User: Here is a nanobody designed against the peptidase S24/S26A/S26B/S26C domain-containing protein of Novosphingobium resinovorum.

Target: MGPGTNIDDYVEEGTYKFDPDMLSRLTRAPHEKLFVARGDGDSMFPTLMNDDTVVIDTTQRVVNLRDRIWACSIHGAGAIKRLRPAADGKVEIISDNPAVKDDLVDATDIHIVGRVIWLGRRV

Starting nanobody: EVQLVESGGGLVQPGGSLRLSCAASGRTFRNLKYGWFRQAPGKGRELVASILAILNATYYPDSVEGRFTISRDNAKRMVYLQMNSLRAEDTAVYYCAAADIDGDIEDADYWGQGTQVTVSS

This is the structural model for those sequences.
Amino acid sequence: MGPGTNIDDYVEEGTYKFDPDMLSRLTRAPHEKLFVARGDGDSMFPTLMNDDTVVIDTTQRVVNLRDRIWACSIHGAGAIKRLRPAADGKVEIISDNPAVKDDLVDATDIHIVGRVIWLGRRV
Amino acid sequence: EVQLVESGGGLVQPGGSLRLSCAASGRTFRNLKYGWFRQAPGKGRELVASILAILNATYYPDSVEGRFTISRDNAKRMVYLQMNSLRAEDTAVYYCAAADIDGDIEDADYWGQGTQVTVSS
């Protein structure tokens, strides 16, 4: 990895297996629509930390509940962020880390990949 | 527009391993969903691994979970399928596929030509 390595571009290639009963309590989505990723960066600290496991439900792509956590592409870069609809066709990008400023983007500059429905942490 | 070229297929003994490669060229590598599909003779095409490249998020069906691993290399613009503990029922033509970030991999817009994997004694 070079300088300024984006943790979004580096993911452990192992397989992740979840209890199907647990998944069915979280969502009605078919399992092929549920994706597993690792948490990255510090913008969602302390809600999301490095090495956290996240489950993304890609059947939920409409930001219809405020302050939920979404997997998205913002200006072509992958991110996991808390989102809030805003006036004038805009979306607030909320970073849970208070050292990271919130942002406001046009809805056309963000693509919603799915909703984060589960976070897991090894302690 | 995205072009996909698979390689790495071949004949392998049961319990063996193969690594399939998919070279992706065209507009952007990071904003796509990639999947590996397989089609055995007389069967429909089935998804065996998918990855949301933007976040390196993965999915595997139960039939291959723990044996197959999808991965990517941004620098080389490659998508891989590592297949371990191969069984006779894994014999199929394997296809690399891609969809735009807003699409579903099950309805992929871009497909490779396929590479044959044969698992036999």

How does it sit?

Model: Structures and binding effects here are all computed from modelled interfaces, not measured. Numbering runs sequentially along each chain, without an antibody scheme.

The binder's CDR2 lies across target strands: S50, L52 and Y59 meet F35, A57 meets A37, and I54 and L55 cover the region around G78. Binder T58 hydrogen-bonds to target V36, backbone to backbone. CDR3 reaches target R61, H111 and V113, while the framework touches target T15 and K17.

User: What do S50->D and Y59->R in CDR2 do?

Model: Predicted affinity decreases sharply. Both original residues rest on target F35, with Y59 also against H31 and E32, and the candidate has no reliable pose. Charges beside an aromatic ring may be costly, though either swap could be responsible.

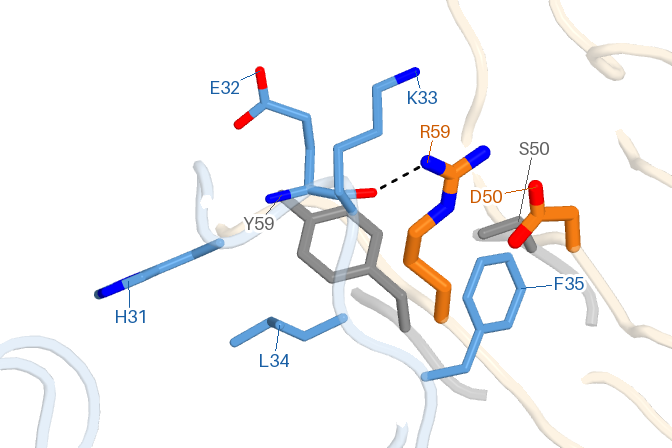
Binder Y59->R and S50->D near target H31, E32 and F35, with old side chains gray, new ones orange and target residues blue. Dashes in these pictures mark polar contacts in a single prediction; only those that persist from model to model count as bonds in the text.

User: And I54->Y, in the same loop?

Model: Computed binding goes far down. I54 fits against target A77 and G78, whereas tyrosine yields no dependable pose. Its ring is probably too bulky for such a close approach to the target backbone.

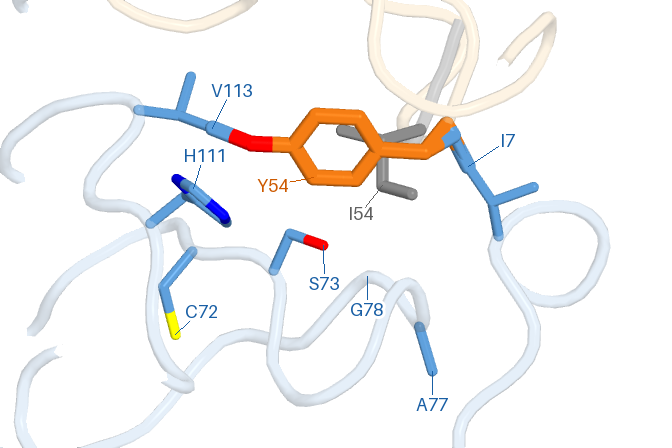
Binder I54->Y near target A77 and G78.

User: How about K33->Y in CDR1 with N56->M in CDR2?

Model: Predicted affinity decreases. Binder K33 sits near the like-charged target R61; tyrosine instead hydrogen-bonds to it and touches F35. Binder position 56 only grazes the target either way. The pose moves, bringing binder L52 onto target V113 and binder Y60 off target T15, but the contacts don't clearly explain the decline.

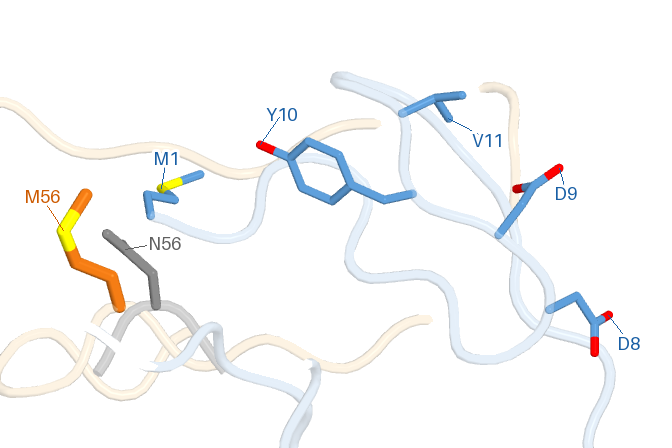
Binder N56->M near target D8, D9 and Y10.

User: What about T58->S in CDR2 and I101->G in CDR3?

Model: Computed binding goes down. Serine keeps the backbone bond to target V36, but glycine gives up isoleucine's contact with target H111 and V113, and the pose shifts. That lost nonpolar surface is a plausible cause, though the swaps aren't separated.

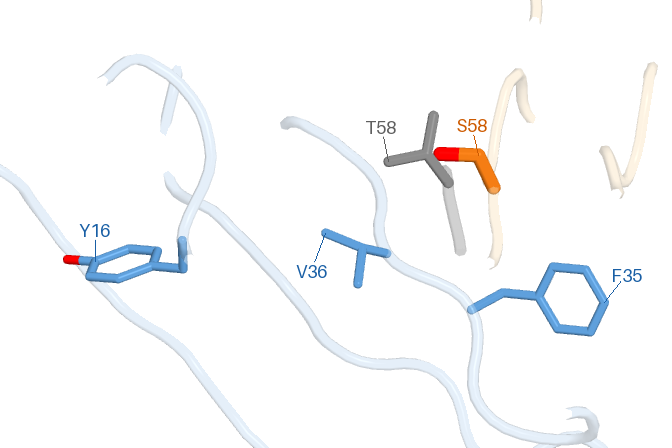
Binder T58->S beside target F35 and V36.

User: What happens with R30->T in CDR1?

Model: Predicted affinity increases, making this the best design so far. Neither residue touches the target consistently. The pose adjusts and binder E65 stops leaning on target K17, so the contacts leave the gain unexplained.

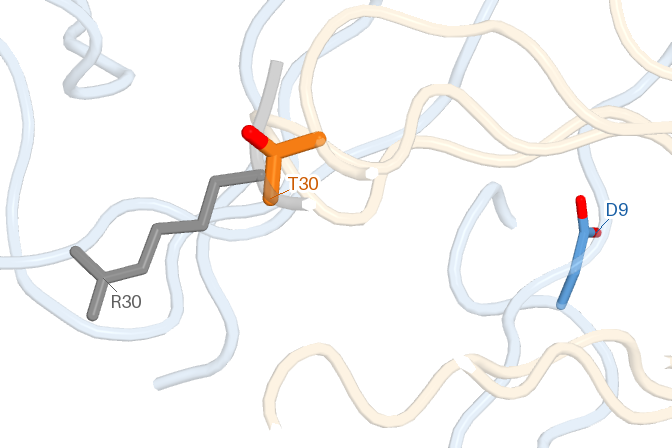
Binder R30->T with target D9.

User: With T30 carried forward, what about A53->V in CDR2 and D102->N in CDR3?

Model: There is a large decrease in predicted affinity. Binder A53 has no lasting target contact, while D102 hydrogen-bonds to target H111. The candidate finds no convincing pose. Removing a negative charge near target R61 and H111 might be the reason.

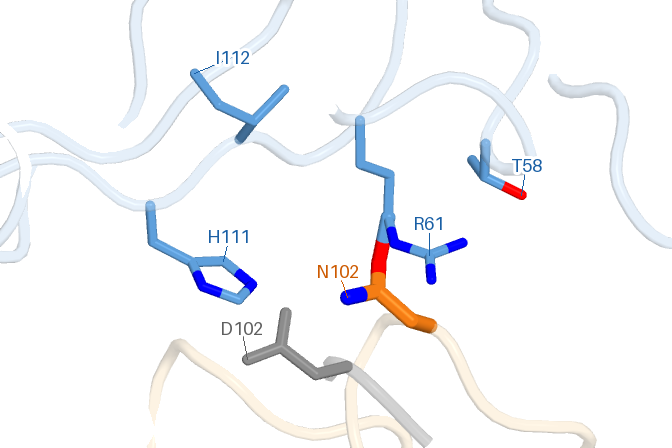
Binder D102->N near target R61 and H111.

User: And A53->V paired with T58->S?

Model: Computed binding goes up, and both swaps join the best design so far. V53 makes no regular contact, and S58 retains the bond to target V36. In the shifted pose, binder D102 gains a salt bridge with target R61. Meanwhile binder L55 leaves target A79, binder D104 loses its salt bridge to target K33, and the two chains' K33 residues draw close. Neither swap earns sole credit, but tolerance of V53 casts further suspicion on D102->N.

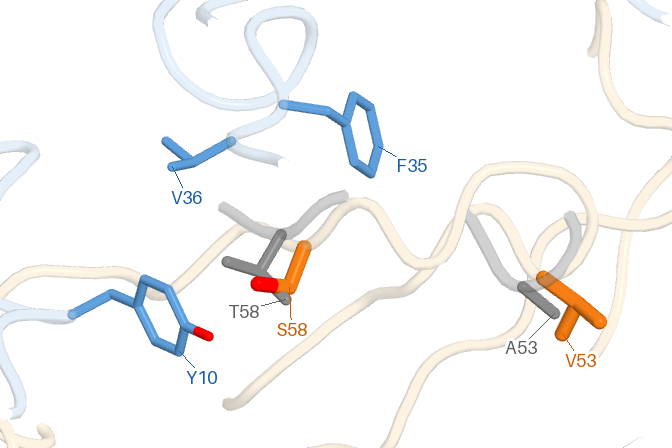
Binder T58->S and A53->V with target Y10, F35 and V36.

User: What do L52->Y and S58->N do in CDR2?

Model: Predicted affinity decreases steeply. L52 lies on target F35 and S58 bonds to target V36; after the swaps, no trustworthy pose emerges. Tyrosine may crowd F35, or asparagine may disturb the backbone pairing.

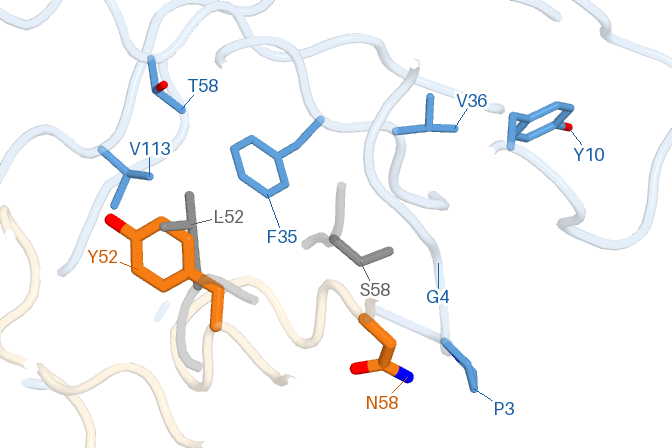
Binder S58->N and L52->Y near target F35, V36 and V113.

User: How do N31->R in CDR1 and Y59->L in CDR2 fare?

Model: Computed binding is essentially unchanged, so neither is kept. Binder position 31 stays free of steady contacts, and leucine covers target H31, E32 and F35 as tyrosine does, suggesting the ring is dispensable. Binder S50 gains contact with target F35, while binder I101 slips off target V113.

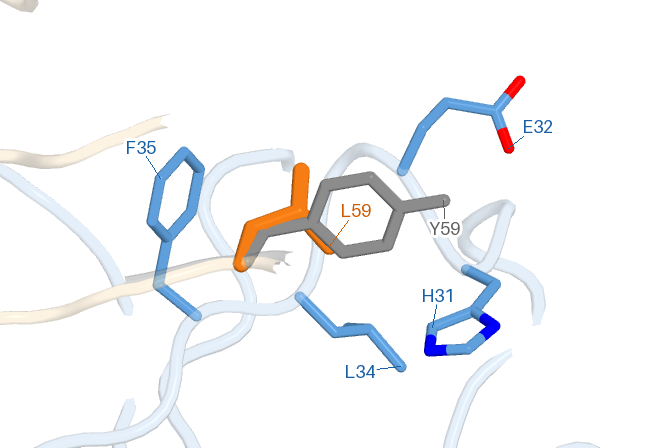
Binder Y59->L against target H31, E32 and F35.

User: What about L52->N with L55->A, both in CDR2?

Model: Computed binding goes down a long way. The leucines cover target F35 and the patch of A71, G78 and V113, and without them the pose is uncertain. A polar amide and a lone methyl presumably cover this nonpolar surface poorly, though their shares are unknown.

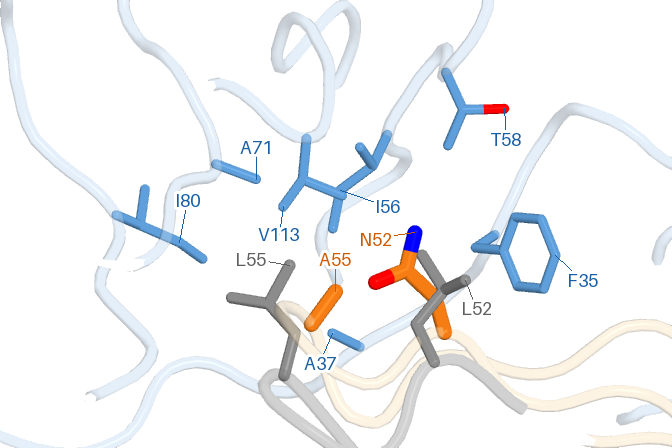
Binder L55->A and L52->N, laid onto the earlier design's pose, near target F35, A71 and V113.

User: And T30->R in CDR1 with L55->Y in CDR2?

Model: This candidate's predicted affinity decreases greatly. T30 has no stable target contact, L55 nestles against target A71, G78 and V113, and the new pair gives no credible pose. Earlier designs dock with R30, so an oversized tyrosine is the likelier culprit.

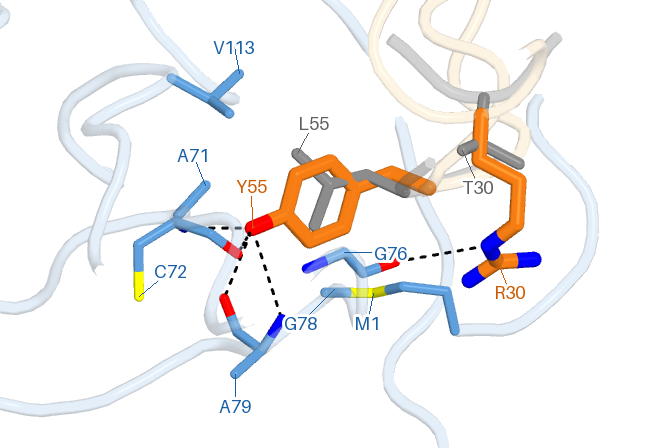
Binder L55->Y and T30->R with target A71, G78 and V113.

User: What does D102->R do in CDR3?

Model: Predicted affinity decreases. Arginine still touches target R61, but loses the salt bridge to it and the hydrogen bond to target H111. Binder S50 meets target F35 and the two K33 residues separate, apparently without compensating. This spot seems to favor an acid.

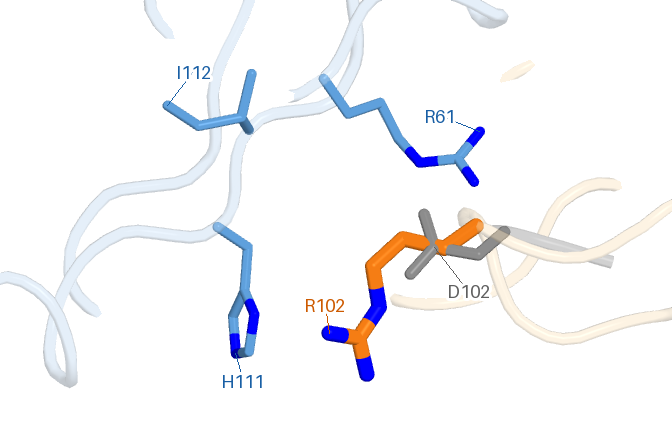
Binder D102->R beside target R61 and H111.

User: How about Y34->M in CDR1 and S50->V in CDR2?

Model: Computed binding goes up, giving a new best design so far. Binder position 34 has no steady target contact before or after. S50 by now only brushes target F35, whereas valine sits against it. Better nonpolar contact is a reasonable explanation, although M34 could help indirectly.

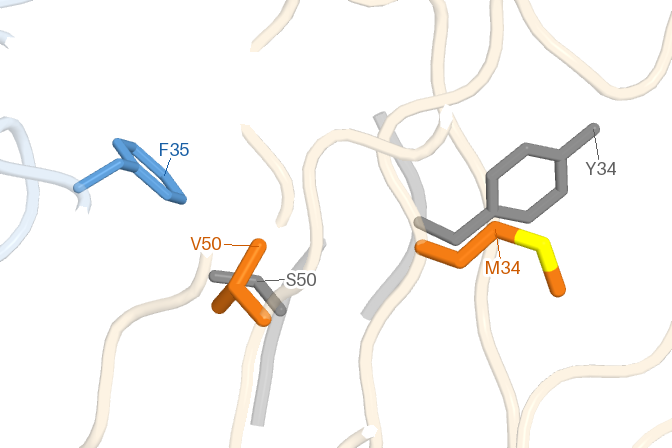
Binder S50->V and Y34->M with target F35.

User: On that design, what does S58->V in CDR2 do?

Model: Predicted affinity holds about level, and serine stays. Valine preserves the hydrogen bond to target V36, which uses backbone atoms and needs no side-chain hydroxyl.

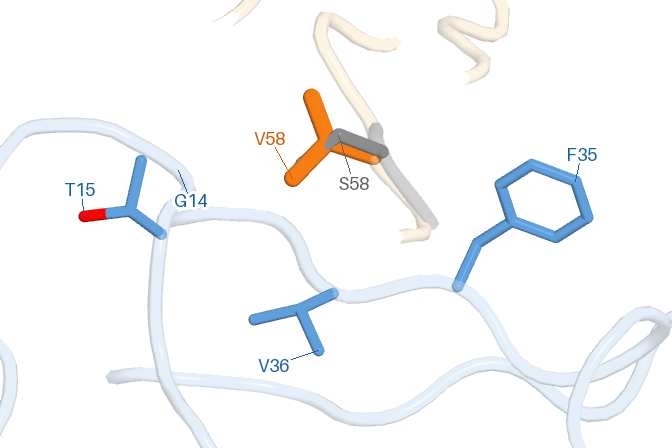
Binder S58->V near target T15, F35 and V36.

User: And N31->D in CDR1?

Model: Computed binding barely moves, so N31 remains. Neither side chain engages the target steadily, which probably explains why the added charge matters little.

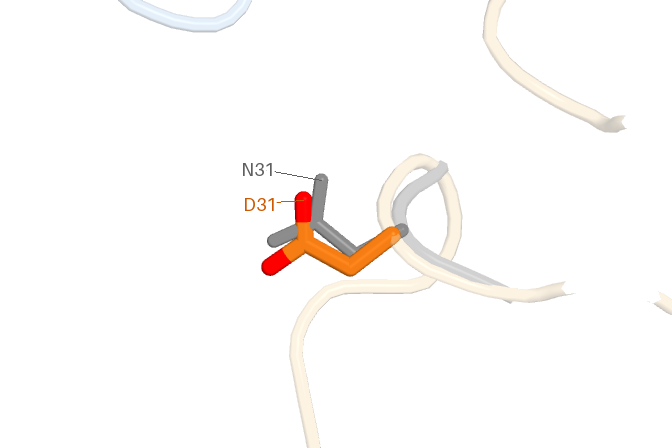
Binder N31->D, with no target residue close enough to draw.

User: What about V50->L and A57->N in CDR2?

Model: Predicted affinity decreases heavily. V50 touches target F35 and A57 touches target A37, but the candidate has no well-defined pose. Both replacements are larger, so either may overfill its space.

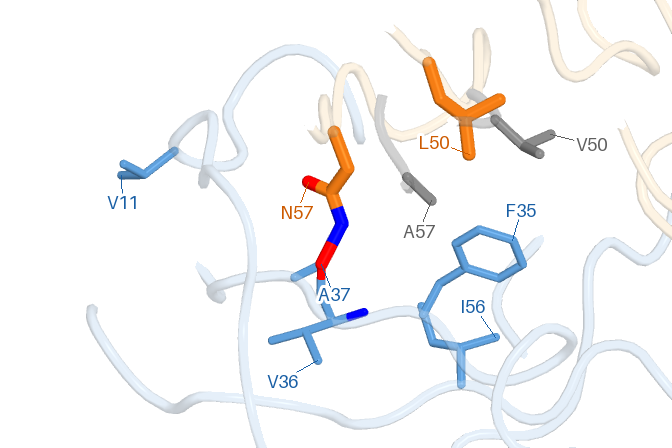
Binder A57->N and V50->L near target F35, V36 and A37.

User: What happens with Y59->P in CDR2?

Model: Computed binding goes down sharply. Y59 spans target H31, E32 and F35, while proline leaves no reliable pose. Since leucine is tolerated, proline's short reach or constrained backbone, next to the bond with target V36, is the likely problem.

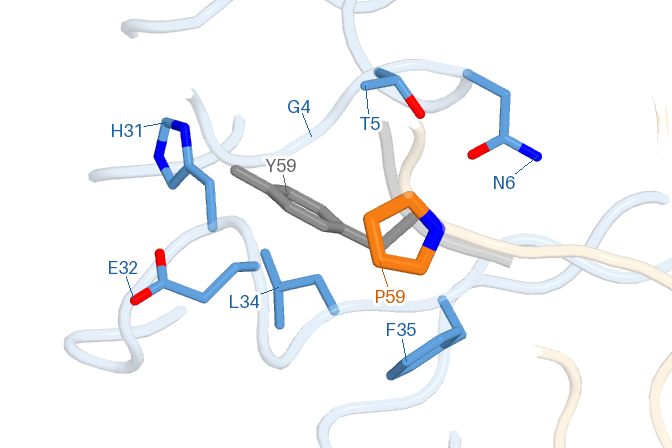
Binder Y59->P near target H31, E32 and F35.

User: Which design comes out best overall?

Model: The one carrying R30->T, Y34->M, S50->V, A53->V and T58->S. Its predicted affinity is far above the start's, and its interface is modelled with confidence.

Final nanobody: EVQLVESGGGLVQPGGSLRLSCAASGRTFTNLKMGWFRQAPGKGRELVAVILVILNASYYPDSVEGRFTISRDNAKRMVYLQMNSLRAEDTAVYYCAAADIDGDIEDADYWGQGTQVTVSS

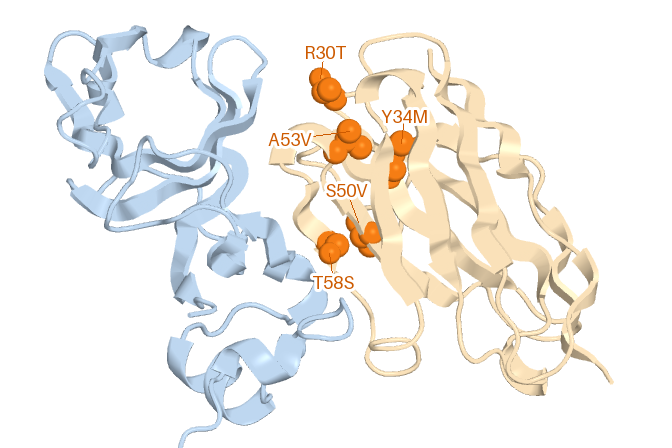
The final complex, target pale blue and binder pale orange, with side chains that differ from the start as orange spheres.

User: What does this target want from a binder?

Model: The predictions favor closely fitted nonpolar side chains along CDR2. Target F35 is the center, covered by binder V50, L52 and Y59, with leucine an apparent alternative at 59. Binder I54 and L55 suit the patch around target G78, and the small A57 suits target A37. Binder position 58 supplies a backbone bond to target V36 and accommodates serine, threonine or valine. In CDR3, the predictions favor nonpolar I101 against target V113 and acidic D102 facing target R61 and H111.

They disfavor tyrosine at binder position 54, proline at 59 and arginine at 102. Paired swaps also suggest, less certainly, avoiding charges around target F35, larger side chains at binder positions 50, 52, 55 and 57, and loss of nonpolar surface at 52, 55 and 101.